# Fitting an antibody to a helix of mixed chemistry

How can a binder bury nonpolar side chains without stranding the charges beside them? Our target, an FeS cluster biogenesis domain-containing protein from Bacillales, poses this problem on a short helix where isoleucine and tyrosine sit beside glutamate and arginine. The binder is an antibody Fv. All structures and binding outcomes here are computed predictions, not measurements.

Target: MQIIFSQAASDRIKPYLEDGEKKLKLLHDTEDCGCVVSGVPALQLINEPSVDDKLAHGESFDYYYEPRHEIYYEPQLKIDFDAKKSSFSLKSDSQIYTLHLRFLTKGSAQ

Starting antibody: VH: QITLKESGPTLVKPTQTLTLTCTVSGFSLADNIINWIRQPPGKALEWLGVIYTAGDTDYNAAFMSRLTITKDNSKNQVVLTMNNMDPVDTATYYCARIAKGPGGGVRFYWGQGTLVTVSS VL: DIQMTQSPSSLSASVGDRVTITCKASQDVSRYLAWYQQKPGKAPKLLIYDATKRETGVPDRFSGSGYGTDFTFTISSLQPEDIATYFCQQLYKLPFTFGQGTKLEIK

Folding the sequences together gives this model.
Amino acid sequence: MQIIFSQAASDRIKPYLEDGEKKLKLLHDTEDCGCVVSGVPALQLINEPSVDDKLAHGESFDYYYEPRHEIYYEPQLKIDFDAKKSSFSLKSDSQIYTLHLRFLTKGSAQ
Amino acid sequence: QITLKESGPTLVKPTQTLTLTCTVSGFSLADNIINWIRQPPGKALEWLGVIYTAGDTDYNAAFMSRLTITKDNSKNQVVLTMNNMDPVDTATYYCARIAKGPGGGVRFYWGQGTLVTVSS
Amino acid sequence: DIQMTQSPSSLSASVGDRVTITCKASQDVSRYLAWYQQKPGKAPKLLIYDATKRETGVPDRFSGSGYGTDFTFTISSLQPEDIATYFCQQLYKLPFTFGQGTKLEIK
Repeated sequence: MQIIFSQAASDRIKPYLEDGEKKLKLLHDTEDCGCVVSGVPALQLINEPSVDDKLAHGESFDYYYEPRHEIYYEPQLKIDFDAKKSSFSLKSDSQIYTLHLRFLTKGSAQ
Repeated sequence: QITLKESGPTLVKPTQTLTLTCTVSGFSLADNIINWIRQPPGKALEWLGVIYTAGDTDYNAAFMSRLTITKDNSKNQVVLTMNNMDPVDTATYYCARIAKGPGGGVRFYWGQGTLVTVSS
Repeated sequence: DIQMTQSPSSLSASVGDRVTITCKASQDVSRYLAWYQQKPGKAPKLLIYDATKRETGVPDRFSGSGYGTDFTFTISSLQPEDIATYFCQQLYKLPFTFGQGTKLEIK
């Protein structure tokens, strides 16, 4: 699985990673409110990866993901940022996963 | 266009190690996830394990002590190794790609299968 | 592990009959439920994915319904070529698990 970040998305994320303490993760969140259904994707800032996290080397950023969640995603993903809506999107060439990709900057993975 | 083909021995003696090769074509093994599944004669299918794009694996706990899945992306091959074979391991063995297909749903795309008999 | 319990184990029906097979998951699997047809000596053939959607090339007499834990597979008018074993699979959580199958025969 490879994630391509647009310039707009990269510019929005980069300030959070510059101190070297935070790391980026593609989260497959199964803990959504009142729902046990399939998880929802999000971008998450984490302090330390868990034992289930694997490092991937992207073109713009390194990021973490859990290999067992890879089945829900296509091999190549694109993350963009719409400045007018202050919203990230997650897409592939063939489909839109979400136009409202959450960026979780609080609640570090401690 | 897209194919998976299992190959290897059809007869194995008890205690021997089984090695099966899944040869793929029509897709990049570097970008795709491959599972191994088996079916004992007249019985339900049993999921054995998976190898992810980066080479990480997950195994069914019932088999994990004797099961290894590896791959060589340049050869388009995924290899199943299963130690200490027993007559109860007699089954048809399948490799399968798991992916989203047309319409967005996650599916298995199966190989043709190969029967492995474990007998003295 | 998520157990998939399928009912009935075997079934005998006449050409033209409506056939119904059920599959129950021990935990919520959302829509990640597939139905397969398997003929002797052949690999499983996908009929239904995401609980309700027909795979390309599958006749419209085959249908699926359900969500969560209770799923139903239906053949609206049984044809002679439908003699096979049918089984469900959950694709929600590892280890992926399968129903034990329903052997369908023609009277």

Binder residues carry HC (heavy chain) or LC (light chain), and all others belong to the target. Numbering is sequential along each chain. Each step modifies the baseline, the best design so far, and is judged against it.

## Step 1: HC Gly104Leu

How does HC Gly104Leu affect the thermodynamic favourability of binding?

Prediction: It rises sharply. In CDR-H3, glycine has no lasting contact, whereas leucine lies against target Tyr73 and Tyr97, plausibly shielding their rings from water. HC Lys100 also gains contact with Tyr73 and Glu74, and the HC Gly103 backbone hydrogen-bonds to Gln95. This becomes the baseline.

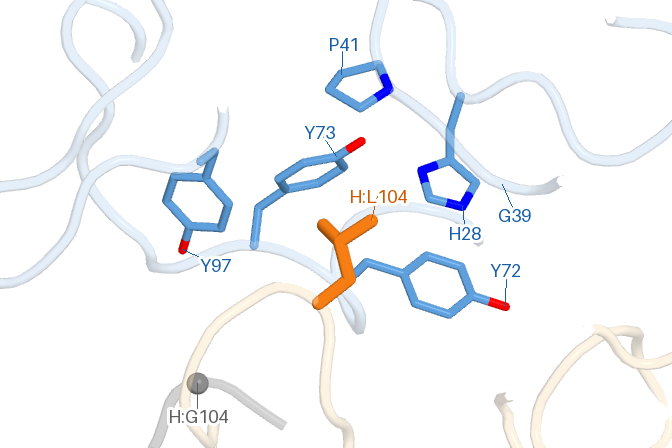
HC Gly104Leu near Tyr73 and Tyr97, with the old binder overlaid on the new pose (old side chain gray, new orange, target blue). Throughout, dashed lines are the polar contacts of just the one model drawn; the description keeps to bonds found in a majority of the models.

## Step 2: HC Tyr52Asn

If you try HC Tyr52Asn, what outcome do you anticipate?

Prediction: A steep decline. This CDR-H2 tyrosine covers target Pro67, Arg68 and Glu70. Asparagine probably cannot span that stretch of helix, though the variant cannot be placed reliably enough to tell.

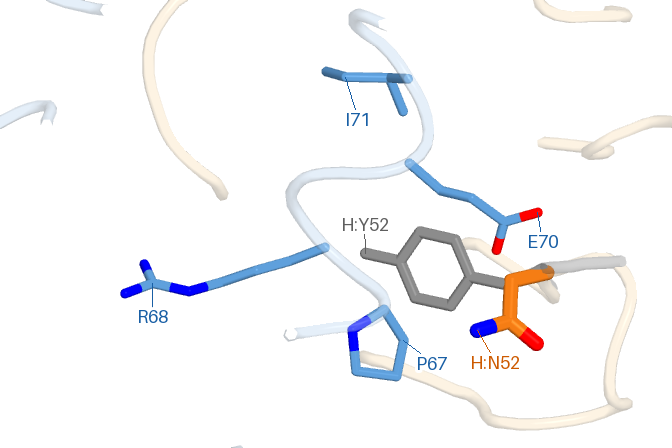
HC Tyr52Asn overlaid on the earlier pose, near Pro67, Arg68 and Glu70.

## Step 3: LC Lys93Arg

Would LC Lys93Arg be a gain or a loss for binding?

Prediction: Neither one. The CDR-L3 lysine forms a salt bridge with target Glu31, while arginine only grazes Thr30. Elsewhere, HC Leu104 gains contact with His28. The bridge seems dispensable, but the baseline stands.

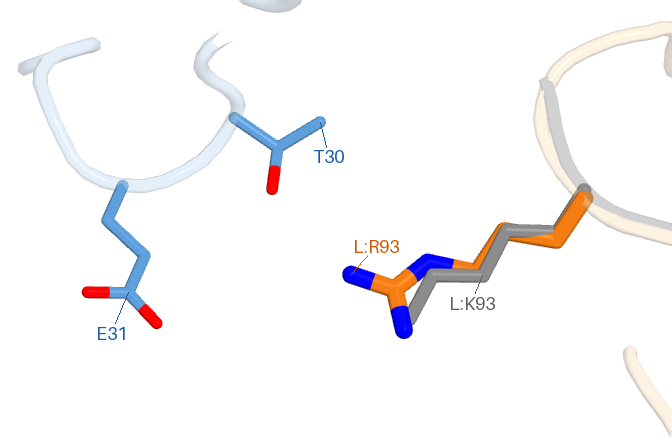
LC Lys93Arg beside Thr30 and Glu31.

## Step 4: HC Ile33Phe

What does HC Ile33Phe do to the favourability of binding?

Prediction: It falls sharply. Isoleucine in CDR-H1 nestles against target Glu70 and Ile71. The variant yields no dependable structure, so crowding by the rigid ring is only an inference.

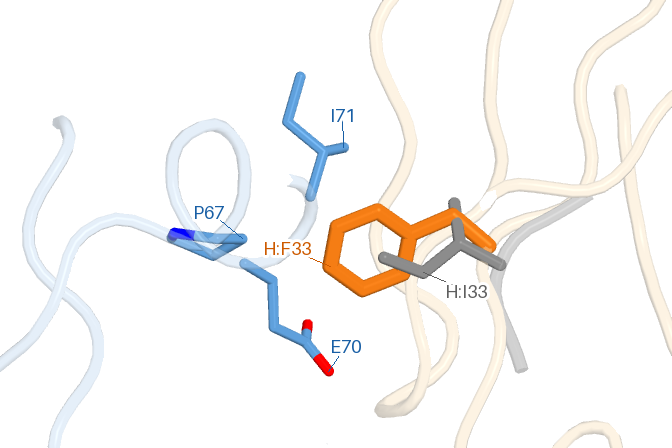
HC Ile33Phe overlaid on the earlier pose, near Glu70 and Ile71.

## Step 5: HC Ile33Leu

What would you expect from HC Ile33Leu?

Prediction: A decline. Leucine reaches the same Glu70 and Ile71, so the contacts alone do not explain it. Isoleucine branches nearer the backbone, which may fit this helix better.

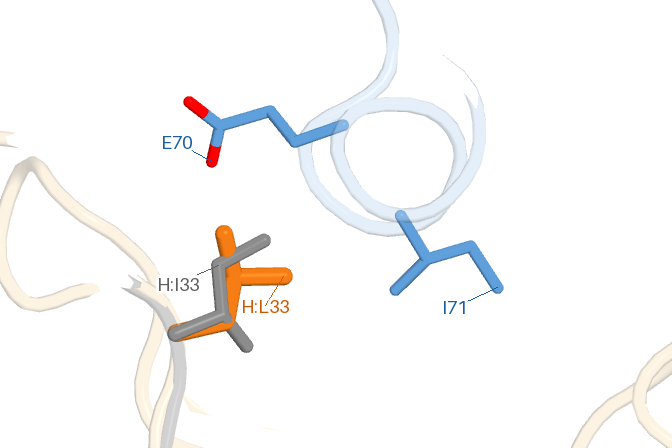
HC Ile33Leu beside Glu70 and Ile71.

## Step 6: HC Arg107Gly

Is HC Arg107Gly a gain or a loss?

Prediction: A gain. Neither residue steadily touches the target from this CDR-H3 position, although HC Thr53 acquires a hydrogen bond to the Met1 backbone. The effect is presumably indirect, perhaps letting the loop settle differently. Glycine joins the baseline.

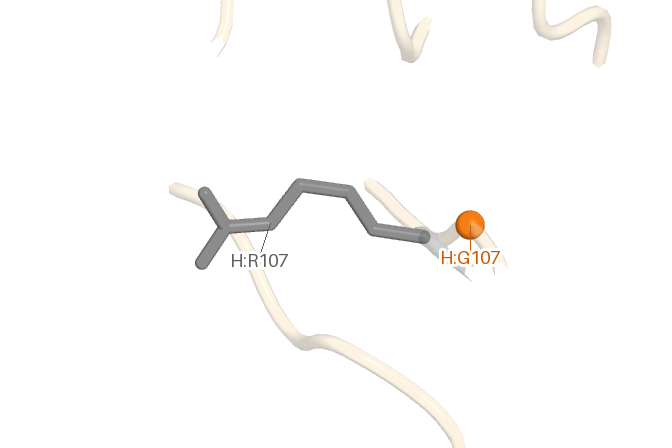
HC Arg107Gly, with no target residue near enough to draw.

## Step 7: LC Tyr32Ala

How does the favourability of binding respond to LC Tyr32Ala?

Prediction: It goes down. The CDR-L1 tyrosine hydrogen-bonds to target His28 and the Gly39 backbone while resting against Gly39 and Tyr72. Alanine, lacking both ring and hydroxyl, merely brushes Ser38. HC Val106 also loses Tyr72, and a new contact between HC Ala54 and Lys54 apparently cannot compensate.

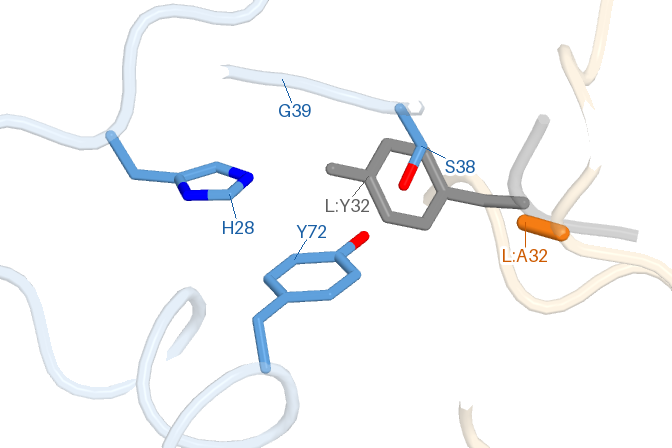
LC Tyr32Ala among His28, Ser38, Gly39 and Tyr72.

## Step 8: HC Ile33Met

If you try HC Ile33Met, what should happen to binding?

Prediction: A decline. Methionine still meets Glu70 and Ile71, and HC Thr53 even adds a backbone hydrogen bond to Glu70. As with leucine, shape seems to matter beyond nonpolar character.

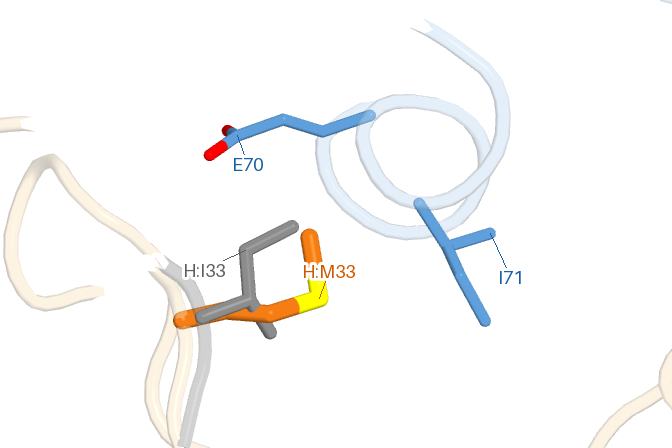
HC Ile33Met beside Glu70 and Ile71.

## Step 9: LC Tyr92Gly and LC Lys93Arg

Would LC Tyr92Gly with LC Lys93Arg help or hurt?

Prediction: Neither. Glycine gives up tyrosine's contact with target Thr30 but keeps the hydrogen bond to Tyr72, which comes from the CDR-L3 backbone. Arginine skims Tyr72 where lysine has no steady partner in this baseline, and HC Lys100 loses its packing against Tyr72. The pair is set aside.

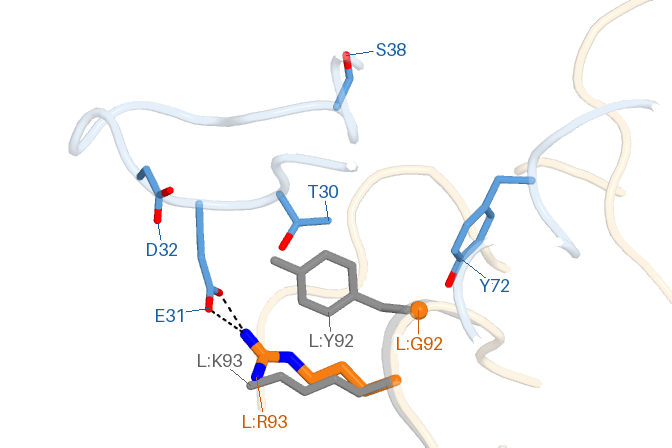
LC Tyr92Gly and LC Lys93Arg near Thr30, Glu31 and Tyr72.

## Step 10: LC Leu91Trp

How is the favourability of binding affected by LC Leu91Trp?

Prediction: It drops steeply. This CDR-L3 leucine also hydrogen-bonds to Tyr72 through its backbone. A bulky indole might displace the loop, but the variant's pose is too uncertain to say.

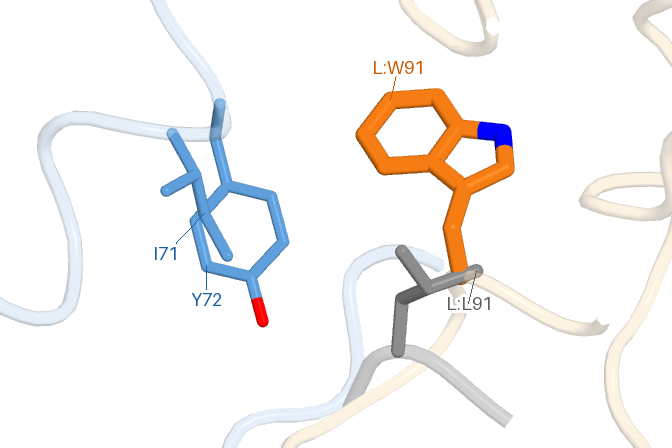
LC Leu91Trp near Ile71 and Tyr72.

## Step 11: HC Ile33Tyr and HC Asp58Gln

What do you anticipate from HC Ile33Tyr with HC Asp58Gln?

Prediction: A large decline. Tyrosine keeps isoleucine's partners, reaches Pro75 and hydrogen-bonds to the Glu70 and Tyr73 backbones. In CDR-H2, glutamine leans on Arg68, which aspartate hardly reaches. Yet the neighbours rearrange: despite other new contacts, HC Asp31 loses Pro75, HC Tyr52 loses Arg68 and HC Thr53 loses Met1. Added contacts need not mean a better fit, though neither substitution can be blamed alone.

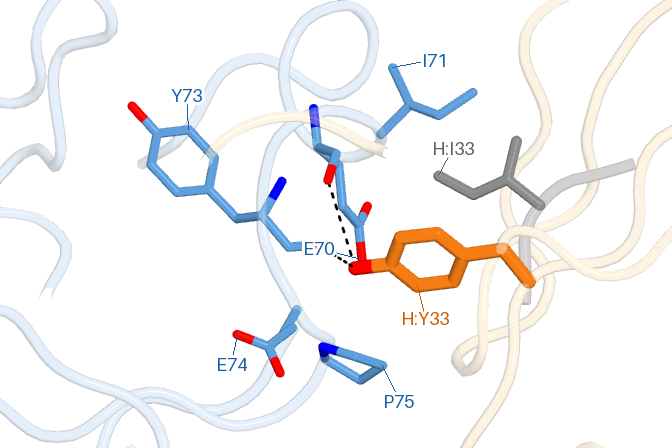
HC Ile33Tyr near Glu70, Ile71, Tyr73 and Pro75.

## Step 12: HC Asp58Glu and HC Lys100Ala

Is HC Asp58Glu with HC Lys100Ala a gain or a loss?

Prediction: A heavy loss. Glutamate, like aspartate, only grazes Arg68. Alanine forfeits lysine's hydrogen bond to the Tyr72 backbone and its packing against Tyr72 and Tyr73, while HC Leu104 loses Tyr72 and Tyr97. That points toward CDR-H3, without separating the two effects.

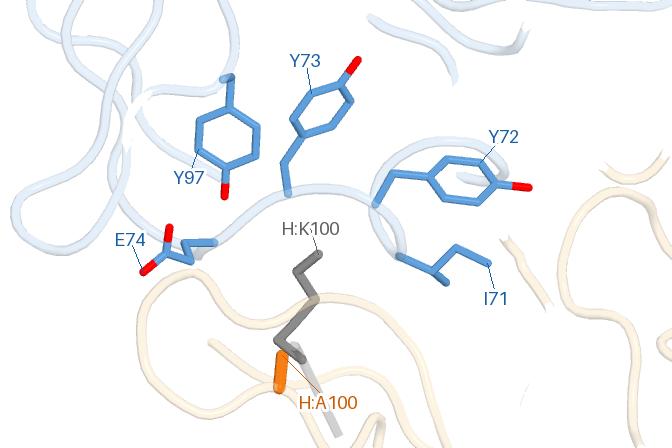
HC Lys100Ala near Tyr72, Tyr73 and Glu74.

## Step 13: HC Leu104Asp

What happens to the favourability of binding with HC Leu104Asp?

Prediction: It goes down. Leucine sits among target Tyr72, Tyr73 and Tyr97, whereas aspartate makes only glancing contact with Tyr72, Gln95 and Tyr97. A carboxylate is costly to strip of water and probably suits this aromatic patch poorly.

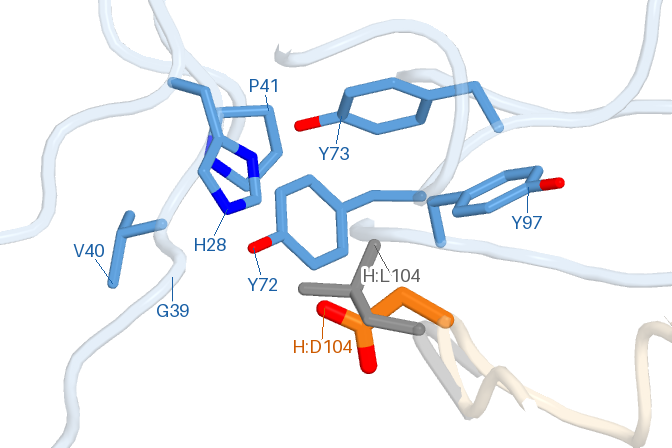
HC Leu104Asp among Tyr72, Tyr73 and Tyr97.

## Step 14: HC Asp31Gln and HC Ile98Leu

If you combine HC Asp31Gln and HC Ile98Leu, what follows?

Prediction: A steep decline. Glutamine loosens the CDR-H1 contact with Pro75, while leucine preserves the CDR-H3 contact with Ile71. Further along, HC Leu104 loses Tyr73 and Tyr97, and HC Val106 loses Tyr72. Either substitution, or both, may shift that loop.

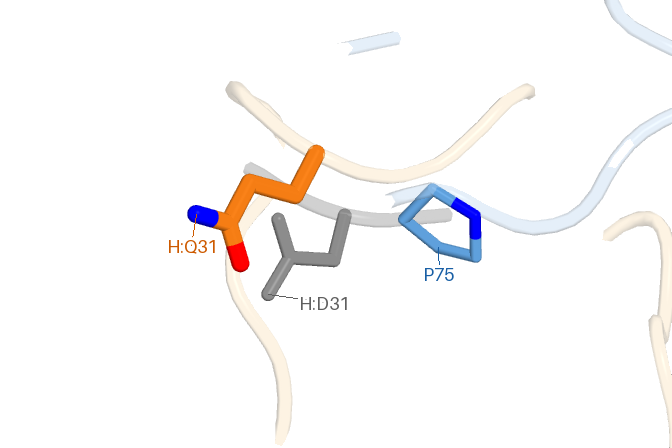
HC Asp31Gln beside Pro75.

## Step 15: HC Pro102Glu and LC Tyr92Gly

Would HC Pro102Glu with LC Tyr92Gly be a gain or a loss?

Prediction: A gain. In CDR-H3, glutamate brushes Gln95 just as proline does. Glycine again sheds Thr30 and retains its backbone bond to Tyr72. These contacts leave the gain unexplained, and neither substitution is tested alone. Both enter the baseline.

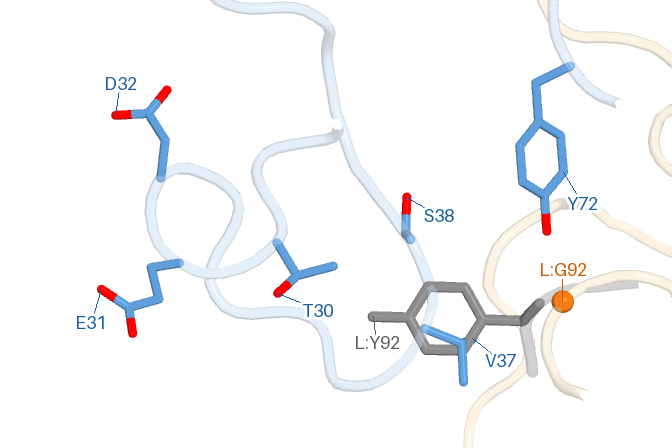
LC Tyr92Gly near Thr30, Val37 and Tyr72.

## Step 16: HC Asp56Tyr and LC Ser30Leu

How do HC Asp56Tyr and LC Ser30Leu together affect the favourability of binding?

Prediction: It falls sharply. The CDR-H2 aspartate touches Pro67 and forms a salt bridge with Lys54, and the CDR-L1 serine hydrogen-bonds to Ser38. The replacements remove that charge and that hydroxyl, but without a trustworthy pose or separate tests, the cause stays open.

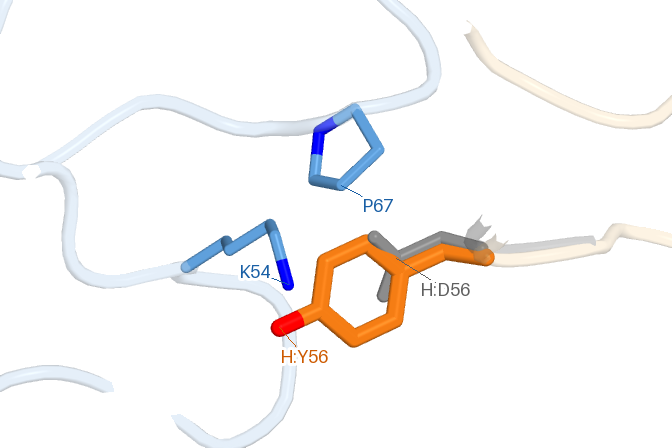
HC Asp56Tyr overlaid on the earlier pose, near Lys54 and Pro67.

## What does this target want?

The best design carries HC Pro102Glu, HC Gly104Leu, HC Arg107Gly and LC Tyr92Gly, and is predicted to bind far better than the start.

Final antibody: VH: QITLKESGPTLVKPTQTLTLTCTVSGFSLADNIINWIRQPPGKALEWLGVIYTAGDTDYNAAFMSRLTITKDNSKNQVVLTMNNMDPVDTATYYCARIAKGEGLGVGFYWGQGTLVTVSS VL: DIQMTQSPSSLSASVGDRVTITCKASQDVSRYLAWYQQKPGKAPKLLIYDATKRETGVPDRFSGSGYGTDFTFTISSLQPEDIATYFCQQLGKLPFTFGQGTKLEIK

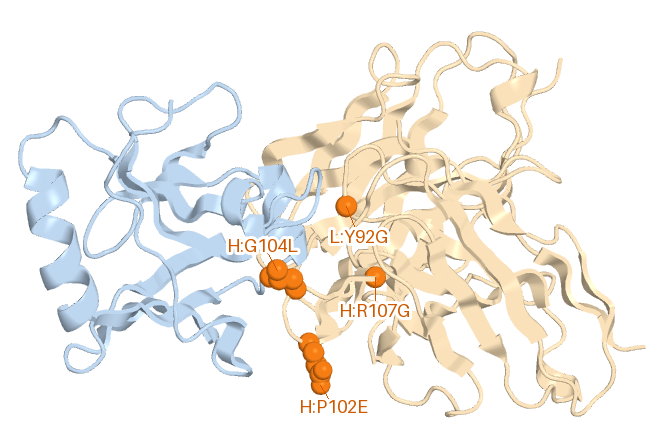
The final complex, with the target pale blue, the binder pale orange and changed side chains as orange spheres.

The predictions favour a closely fitted cover for the helix: isoleucine at HC 33 against Glu70 and Ile71, and tyrosine at HC 52 over Pro67 and Arg68. HC Ile98 and LC Phe96 complete the modelled packing around Ile71.

At the target's tyrosines, they favour nonpolar leucine at HC 104 and tyrosine at LC 32, and probably the long lysine at HC 100. LC 91 and LC 92 engage Tyr72 through their backbones, and glycine suffices at the latter. Glycine is also preferred to arginine at HC 107. The target's charges find polar partners in HC Thr53 for Glu70 and HC Asp56 for Lys54, though their individual worth is untested.

The predictions argue against reshaping HC 33, shrinking the rings at HC 52 or LC 32, putting an acid at HC 104, or placing tryptophan at LC 91.